Mutating a minibinder against a DinB-like protein

The target is a DinB-like domain-containing protein from Bacillales.

Target sequence: MIELIQYVIEDMNKQLERIEKSLSLLNDELVWTKTKDSMNSIGSLCLHLAGNEYQNFVSAIGNRPFIRERTREFTTDGGIPKEELISLLRNTRSQSEAVLSAVSMDDLSREVIIRYGQEDWNRMYRSAAIAGETYDTRTIGRLIVQVSAHYGYHAGQIVLLAKMLQDTDEHVSGQYH

Starting binder sequence: EKLSPEQQEIARSFQRLVERFAKDPAEVKAARDLVERAGDMSQDEFRDALKELAENGPNQVLYFGALFYGAIRQ

Backbone model:
Amino acid sequence: MIELIQYVIEDMNKQLERIEKSLSLLNDELVWTKTKDSMNSIGSLCLHLAGNEYQNFVSAIGNRPFIRERTREFTTDGGIPKEELISLLRNTRSQSEAVLSAVSMDDLSREVIIRYGQEDWNRMYRSAAIAGETYDTRTIGRLIVQVSAHYGYHAGQIVLLAKMLQDTDEHVSGQYH
Amino acid sequence: EKLSPEQQEIARSFQRLVERFAKDPAEVKAARDLVERAGDMSQDEFRDALKELAENGPNQVLYFGALFYGAIRQ
Repeated sequence: MIELIQYVIEDMNKQLERIEKSLSLLNDELVWTKTKDSMNSIGSLCLHLAGNEYQNFVSAIGNRPFIRERTREFTTDGGIPKEELISLLRNTRSQSEAVLSAVSMDDLSREVIIRYGQEDWNRMYRSAAIAGETYDTRTIGRLIVQVSAHYGYHAGQIVLLAKMLQDTDEHVSGQYH
Repeated sequence: EKLSPEQQEIARSFQRLVERFAKDPAEVKAARDLVERAGDMSQDEFRDALKELAENGPNQVLYFGALFYGAIRQ
């Protein structure tokens, strides 16, 4: 399975490069701009990507305790410079690579636990959960696919937002991407 | 030696992020205590204190501690 994991890491690294290029074209004010109240800023999307990757790869697969504050990823409205967002994304990726490099073919069917805080659980399911029972179970193979897909689709949103907000008309990841 | 300007900014950023994300007052206190003690630390003492939080800290302290410890290593 080493080869499949290698491809996932390579793809996610390519998506991170797209995010880094997008941030390089914007000042910190634009990184935290919401084009509409119902839309997320690029800054919040970066926090969201780091939190999602850490929760699922580092914490769940890597067995490192963590209760993610998902809602606060989206309610943050500034005060974090783009260099800190890049450092968060890179450091999270470095920890993910260390965890994923140890995943074997036999591990793909092994189940892991994804834990949530009560408030985030309730928002995700639009109901009060039974206290103390706020977790999901997923196989490692399913998590790898789901997190990789989630990363790519938010990276595409960031690229689109950066093109809309930038002062120049430059291609971020190649013409027509 | 006293903290560099970069380490001072890292300490403030770490406290700010933990305060924004942590619900547990103990985590907020741990971040504030590091920043308060930083005024009396050498650069090496600050790096080692941040490393300890990055490896053994609670929840958001652990998460953001790892981020900022990685930054001062680079």

Every structure and every effect on binding described here comes from a prediction model's assessment of the interface, not from measurement.

The first design carries the binder mutation S13L, and predicted affinity decreases. In the starting binder, S13 sits in helix 1 and hydrogen bonds to target E84. Leucine has no hydroxyl to make that bond and finds no steady contact in its place, so the likely cost is a polar interaction given up for nothing. The starting design remains the current lead.

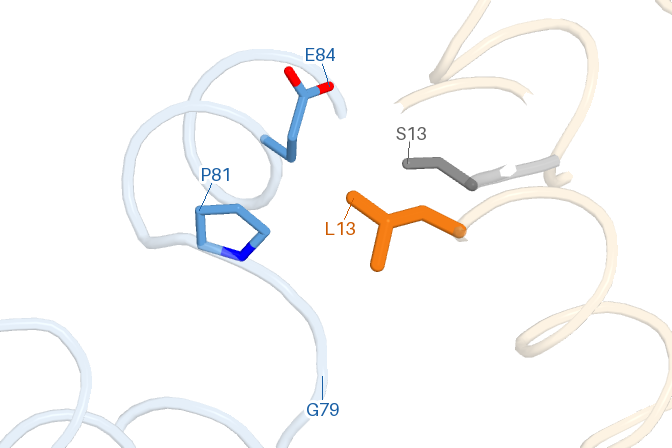
S13L is shown with target G79, P81 and E84, with the old side chain in gray, the new one in orange and the target's residues in blue. These views use one predicted model apiece and draw its polar contacts as dashes; some don't hold up in repeat predictions, and the text doesn't count them.

With L17M/E19D, both in helix 1, predicted affinity is essentially unchanged. Methionine rests against target I80 as leucine did, while the shorter aspartate loses only a glancing contact with target R72. Elsewhere the packing shuffles, with binder F64 replacing binder Y63 against target L88, for example. Both mutations preserve the chemical character of the side chain, which may be why they are tolerated. Neither is carried forward.

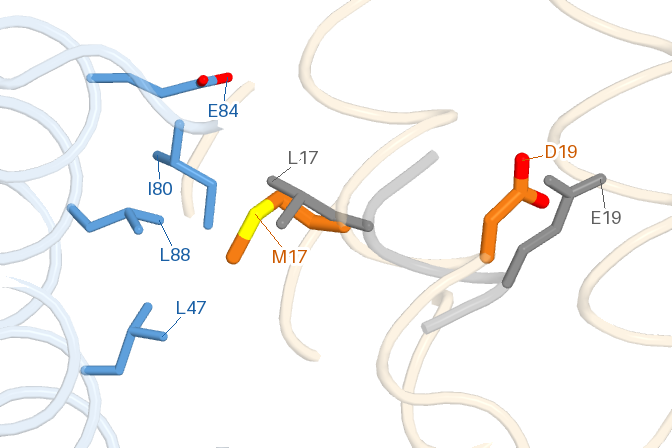
L17M/E19D is shown with target L47, I80, E84 and L88.

R20Q/F68E makes the design much less likely to bind, by the model. In the current lead, R20 in helix 1 hydrogen bonds to the backbone of target G78 and, through its own backbone, to target R72. F68 in helix 4 lies against target E84. The mutant cannot be placed on the target with confidence. Glutamine lacks arginine's reach and charge, and glutamate would put an acid beside an acid, so either could be responsible.

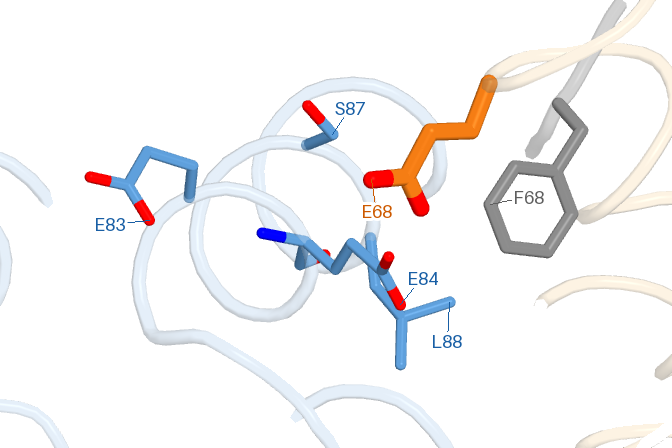
F68E is laid onto the earlier design's pose, beside target E83, E84, S87 and L88.

Next comes K23L, for which predicted affinity decreases sharply. K23, in the binder loop after helix 1, forms salt bridges with target E69 and E119 and lies along target E69 and R72. Leucine offers hydrocarbon but no charge, and the model finds no reliable binding arrangement for it. Since this is the only mutation, it suggests that pairing a positive charge with these acids matters a great deal.

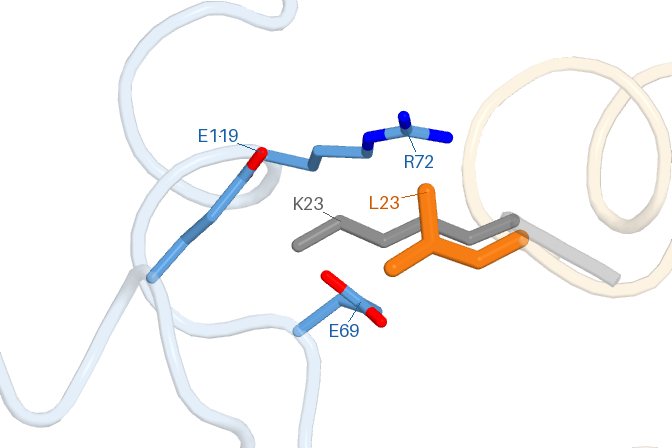
K23L is overlaid on the earlier design's pose, with target E69, R72 and E119.

The pair R20H/Y63W brings a large decrease in predicted affinity. Y63 in helix 4 nestles against target Y54, F66 and L88 and hydrogen bonds to the backbone of target G51. Tryptophan is still aromatic, but it is bulkier and has no hydroxyl, while histidine at binder position 20 may be too short to reach target G78. The modelled complex is too uncertain to show new contacts, and the two effects cannot be separated.

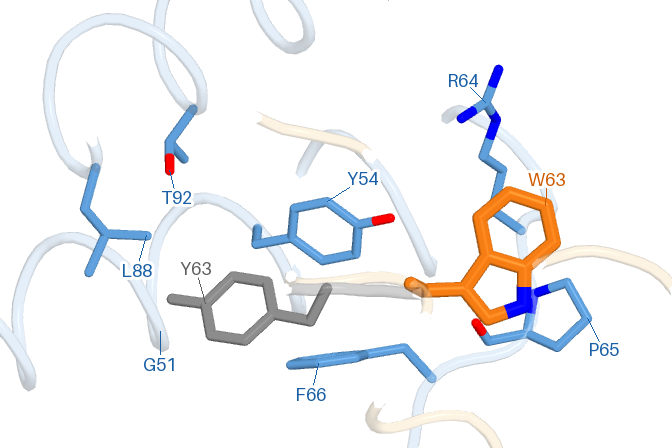
Y63W appears among target G51, Y54, R64, P65, F66, L88 and T92.

By the model, a design with L62W/G70N is far less likely to bind. Both positions are in helix 4, where L62 leans on target R64 and G70 just grazes target N91. Each mutation adds bulk near the target, so crowding is a plausible cause, though there is no trustworthy pose in which to check it.

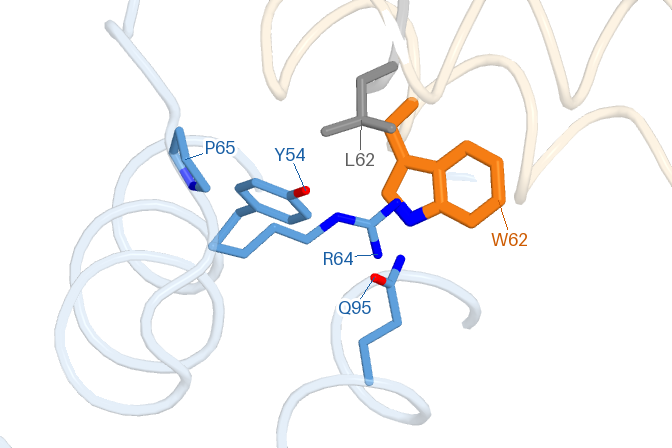
L62W is superimposed on the earlier design's pose, near target Y54, R64, P65 and Q95.

With F21M/L62N, predicted affinity increases. At the end of helix 1, methionine keeps phenylalanine's packing against target R72 and E73, although the backbone hydrogen bond from this position to R72 is lost. In helix 4, asparagine hydrogen bonds to target R64, which leucine only leaned on, and an amide is a natural partner for arginine's charged tip.

The surrounding contacts shift too. Binder R20 gains packing with target I80, binder Q60 with target E69 and binder F64 with target L88. Binder Y63 and L67 draw away from that leucine, and L67 also leaves target S87. The new hydrogen bond is an appealing explanation, but neither mutation is tested alone. Both are carried forward, and this design becomes the current lead.

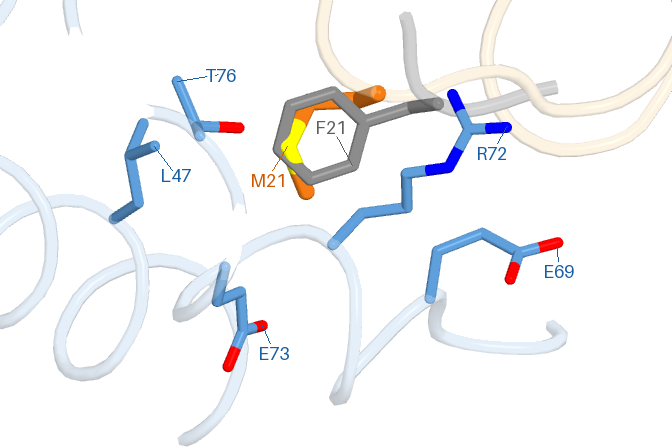
F21M is shown with target L47, E69, R72, E73 and T76.

Adding K23W/L67Q decreases predicted affinity greatly. Tryptophan touches and hydrogen bonds to target E69, but lysine's salt bridges to target E69 and E119 are gone. In helix 4, L67 had been lying against target Y54, N91, T92 and Q95. Glutamine instead sits against target L88, N91 and T92 and hydrogen bonds to T92 and Q95, while binder A66 loses its backbone bond to target Q95. New hydrogen bonds, then, do not guarantee a better design. The lost charge fits the K23L result, although the glutamine may contribute.

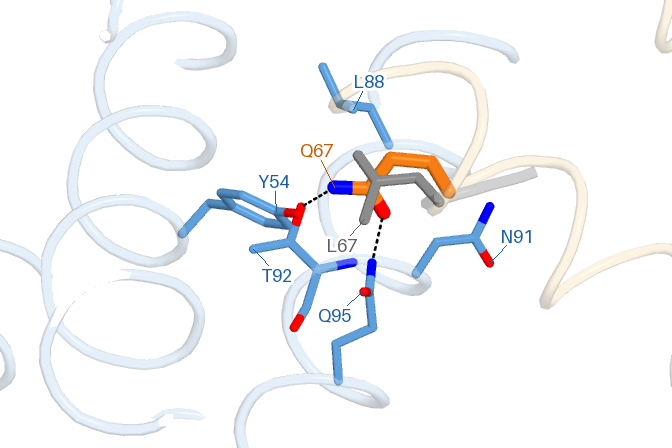
L67Q is drawn with target Y54, L88, N91, T92 and Q95.

N59W/A66G leaves the binder much less likely to bind, according to the model. Loop residue N59 touches target I67 and hydrogen bonds to its backbone, and the backbone of A66 in helix 4 bonds to target Q95. No dependable placement emerges for the mutant. Tryptophan may not fit where the small amide did, and glycine tends to destabilize helices, so there are two possible causes.

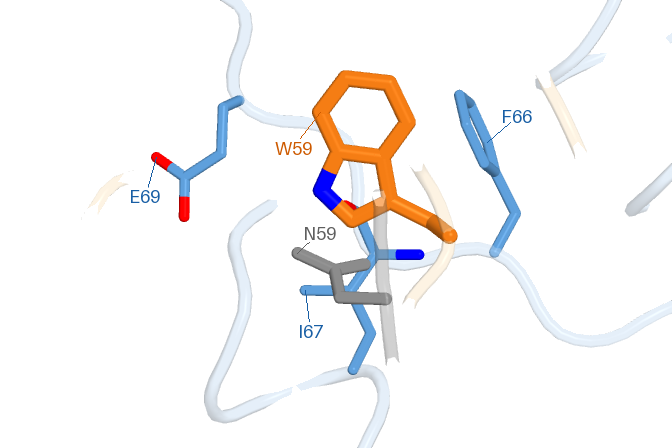
N59W is shown beside target F66, I67 and E69.

For A54L, in helix 3, predicted affinity decreases steeply. The backbone of A54 hydrogen bonds to target R64, whereas leucine holds no lasting contact with the target. Farther away, binder R20 slips off target T76 and G79, and binder L67 trades target Y54 for L88. Leucine has the same backbone atoms as alanine, so its larger side chain probably prevents the close approach that the bond needs.

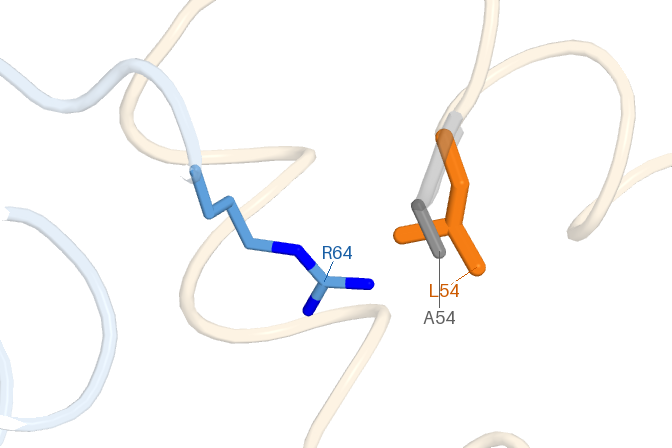
A54L is shown with target R64.

The model rates Y63Q/A71S, both in helix 4, as far less likely to bind. Glutamine still touches target Y54 and F66, but it lacks tyrosine's ring and does not make the hydrogen bond to the backbone of target G51. Binder position 71 only brushes target N91, whether as alanine or serine. The contacts point toward the loss of tyrosine, though this pair does not isolate it.

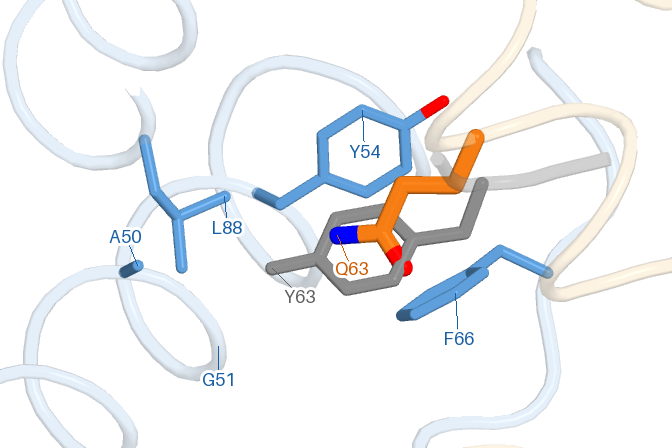
Y63Q appears with target A50, G51, Y54, F66 and L88.

A22F produces a large decrease in predicted affinity. A22 sits in the binder loop next to K23, with its backbone hydrogen bonded to target R72. With phenylalanine there, the model cannot settle on a convincing complex. One reading is that this loop needs a small side chain to hold its shape and lie close to the target.

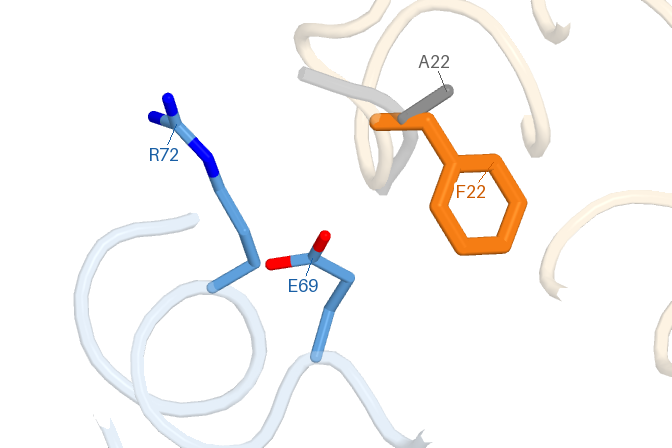
A22F is drawn with target E69 and R72.

With R16D, in helix 1, predicted affinity increases. Arginine formed a salt bridge with target E84, and aspartate now sits against that same residue, bringing two negative charges together. These local contacts do not explain the result. Nearby, binder L17 gains contact with target L88 while binder R20 loses contact with target G79, so the shorter side chain may let the helix settle more favorably. This design becomes the current lead, carrying R16D/F21M/L62N.

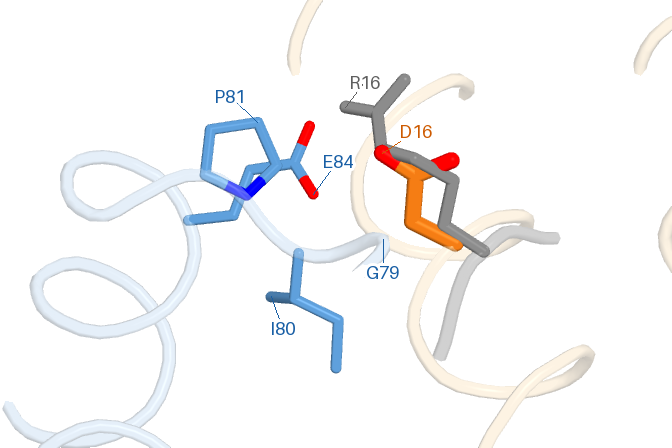
R16D is shown with target G79, I80, P81 and E84.

A22D is much less likely to bind than the current lead, by the model. The backbone hydrogen bond to target R72 disappears, aspartate finds no stable partner, and the binder adopts a different pose. An acid near an arginine might look promising, but no salt bridge forms. Taken with A22F, this suggests that the position suits a small, neutral residue.

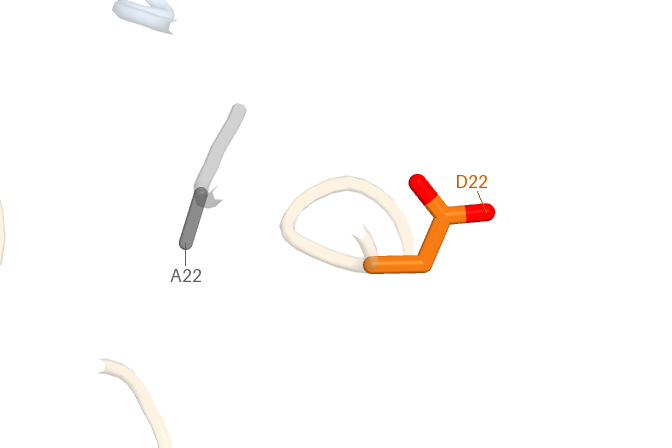
A22D is shown with the old binder laid onto the new pose and no target residue near enough to draw.

Under L17V/F64A, predicted affinity decreases markedly. L17 in helix 1 presses against target I80 and L88, and F64 in helix 4 also meets target L88, forming a small hydrophobic cluster. Both replacements are smaller, and the binder's position becomes uncertain. They probably leave this cluster underfilled, although the share due to each is unknown.

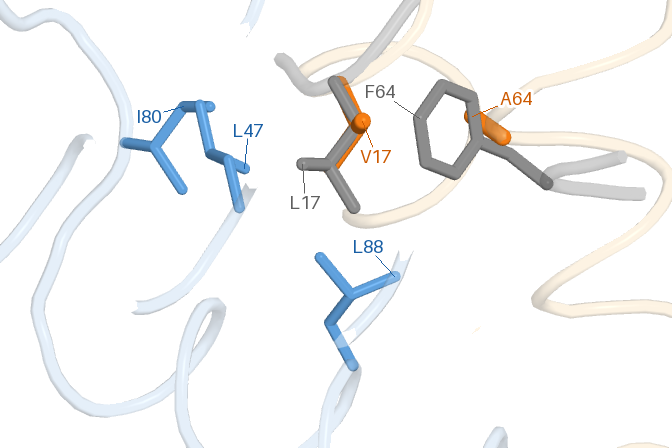
L17V/F64A is shown with target L47, I80 and L88.

The combination D16R/K23Y decreases predicted affinity by a wide margin. Arginine restores the salt bridge to target E84, while tyrosine keeps only the packing against target R72 and forfeits the salt bridges to target E69 and E119. Binder S13 gains a hydrogen bond to target E84 and binder M21 reaches target L47, but binder L17 leaves target L88 and binder Y63 loses its bond to target G51. Undoing R16D and removing the lysine's charge probably both contribute.

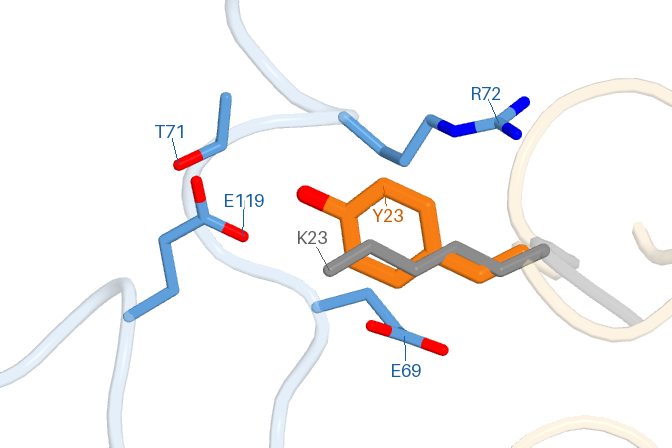
K23Y appears beside target E69, T71, R72 and E119.

With R20E/A54S, the design is far less likely to bind in the model's estimate. Binder R20 lies across target T76 and I80 and hydrogen bonds to the backbone of target G78, while binder A54 makes its backbone bond to target R64. The mutant has no credible pose to inspect. Glutamate reverses the charge and cannot replace arginine as a hydrogen bond donor, and serine is less helix-friendly than alanine, so either may matter.

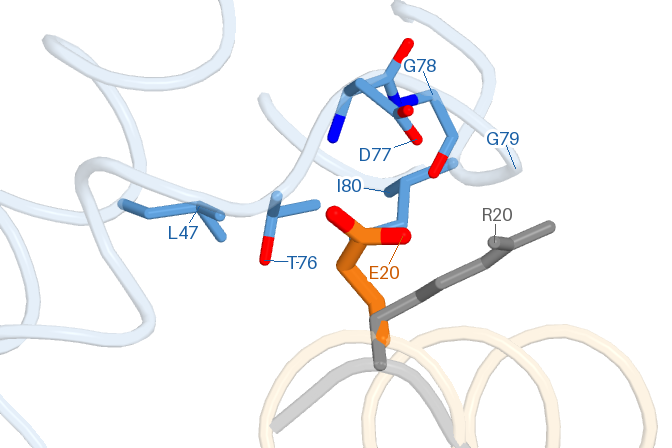
R20E is placed on the earlier design's pose, with target L47, T76, D77, G78, G79 and I80.

For M21E, predicted affinity decreases sharply. Methionine lies along target R72 and E73, and with glutamate the model no longer docks the binder with any certainty. Phenylalanine and methionine both offer a nonpolar surface here. A carboxylate is probably costly to shield from water, and target E73 may repel it.

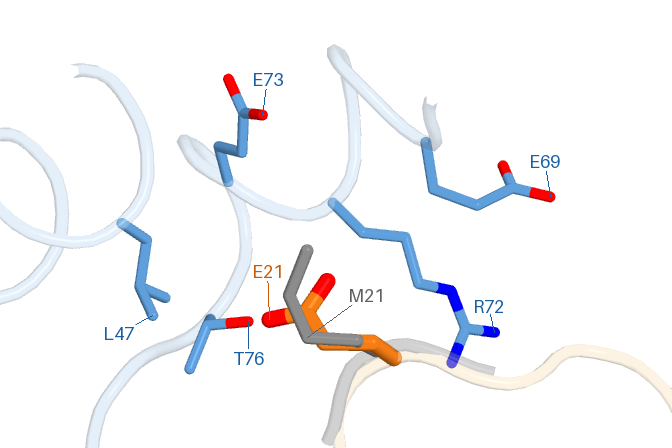
M21E is overlaid on the earlier design's pose, among target L47, E69, R72, E73 and T76.

The best design overall carries R16D/F21M/L62N. Its predicted affinity is far higher than that of the starting binder, and its interface is modelled with confidence.

Final binder sequence: EKLSPEQQEIARSFQDLVERMAKDPAEVKAARDLVERAGDMSQDEFRDALKELAENGPNQVNYFGALFYGAIRQ

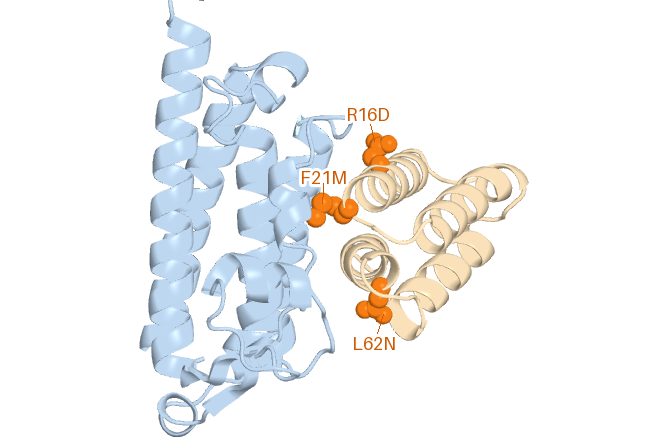
The whole final complex is shown with the target in pale blue, the binder in pale orange and the side chains that differ from the start as orange spheres.

In helix 1 of the binder and the loop after it, the predictions favor lysine at 23 to pair with target E69 and E119, a small neutral residue at 22, and a nonpolar side chain at 21 against target R72 and E73. Beside target E84, they prefer serine to leucine at 13 and, despite the like charges, aspartate to arginine at 16. In helix 3, they favor a small residue, alanine, at 54, where the backbone meets target R64.

Other preferences rest on paired mutations and are less certain. The predictions favor arginine at binder position 20 to reach the backbone of target G78, and sizeable hydrophobic residues at 17 and 64 to cover target I80 and L88. Along helix 4, they favor a compact hydrogen bonding residue at 62 for target R64, tyrosine at 63 for target G51, Y54 and F66, and alanine at 66 with leucine at 67 near target Q95. They disfavor removing the charge at binder position 23, adding bulk at 22 or 54, placing an acid at 21 or 22, and shrinking the hydrophobic pair at 17 and 64.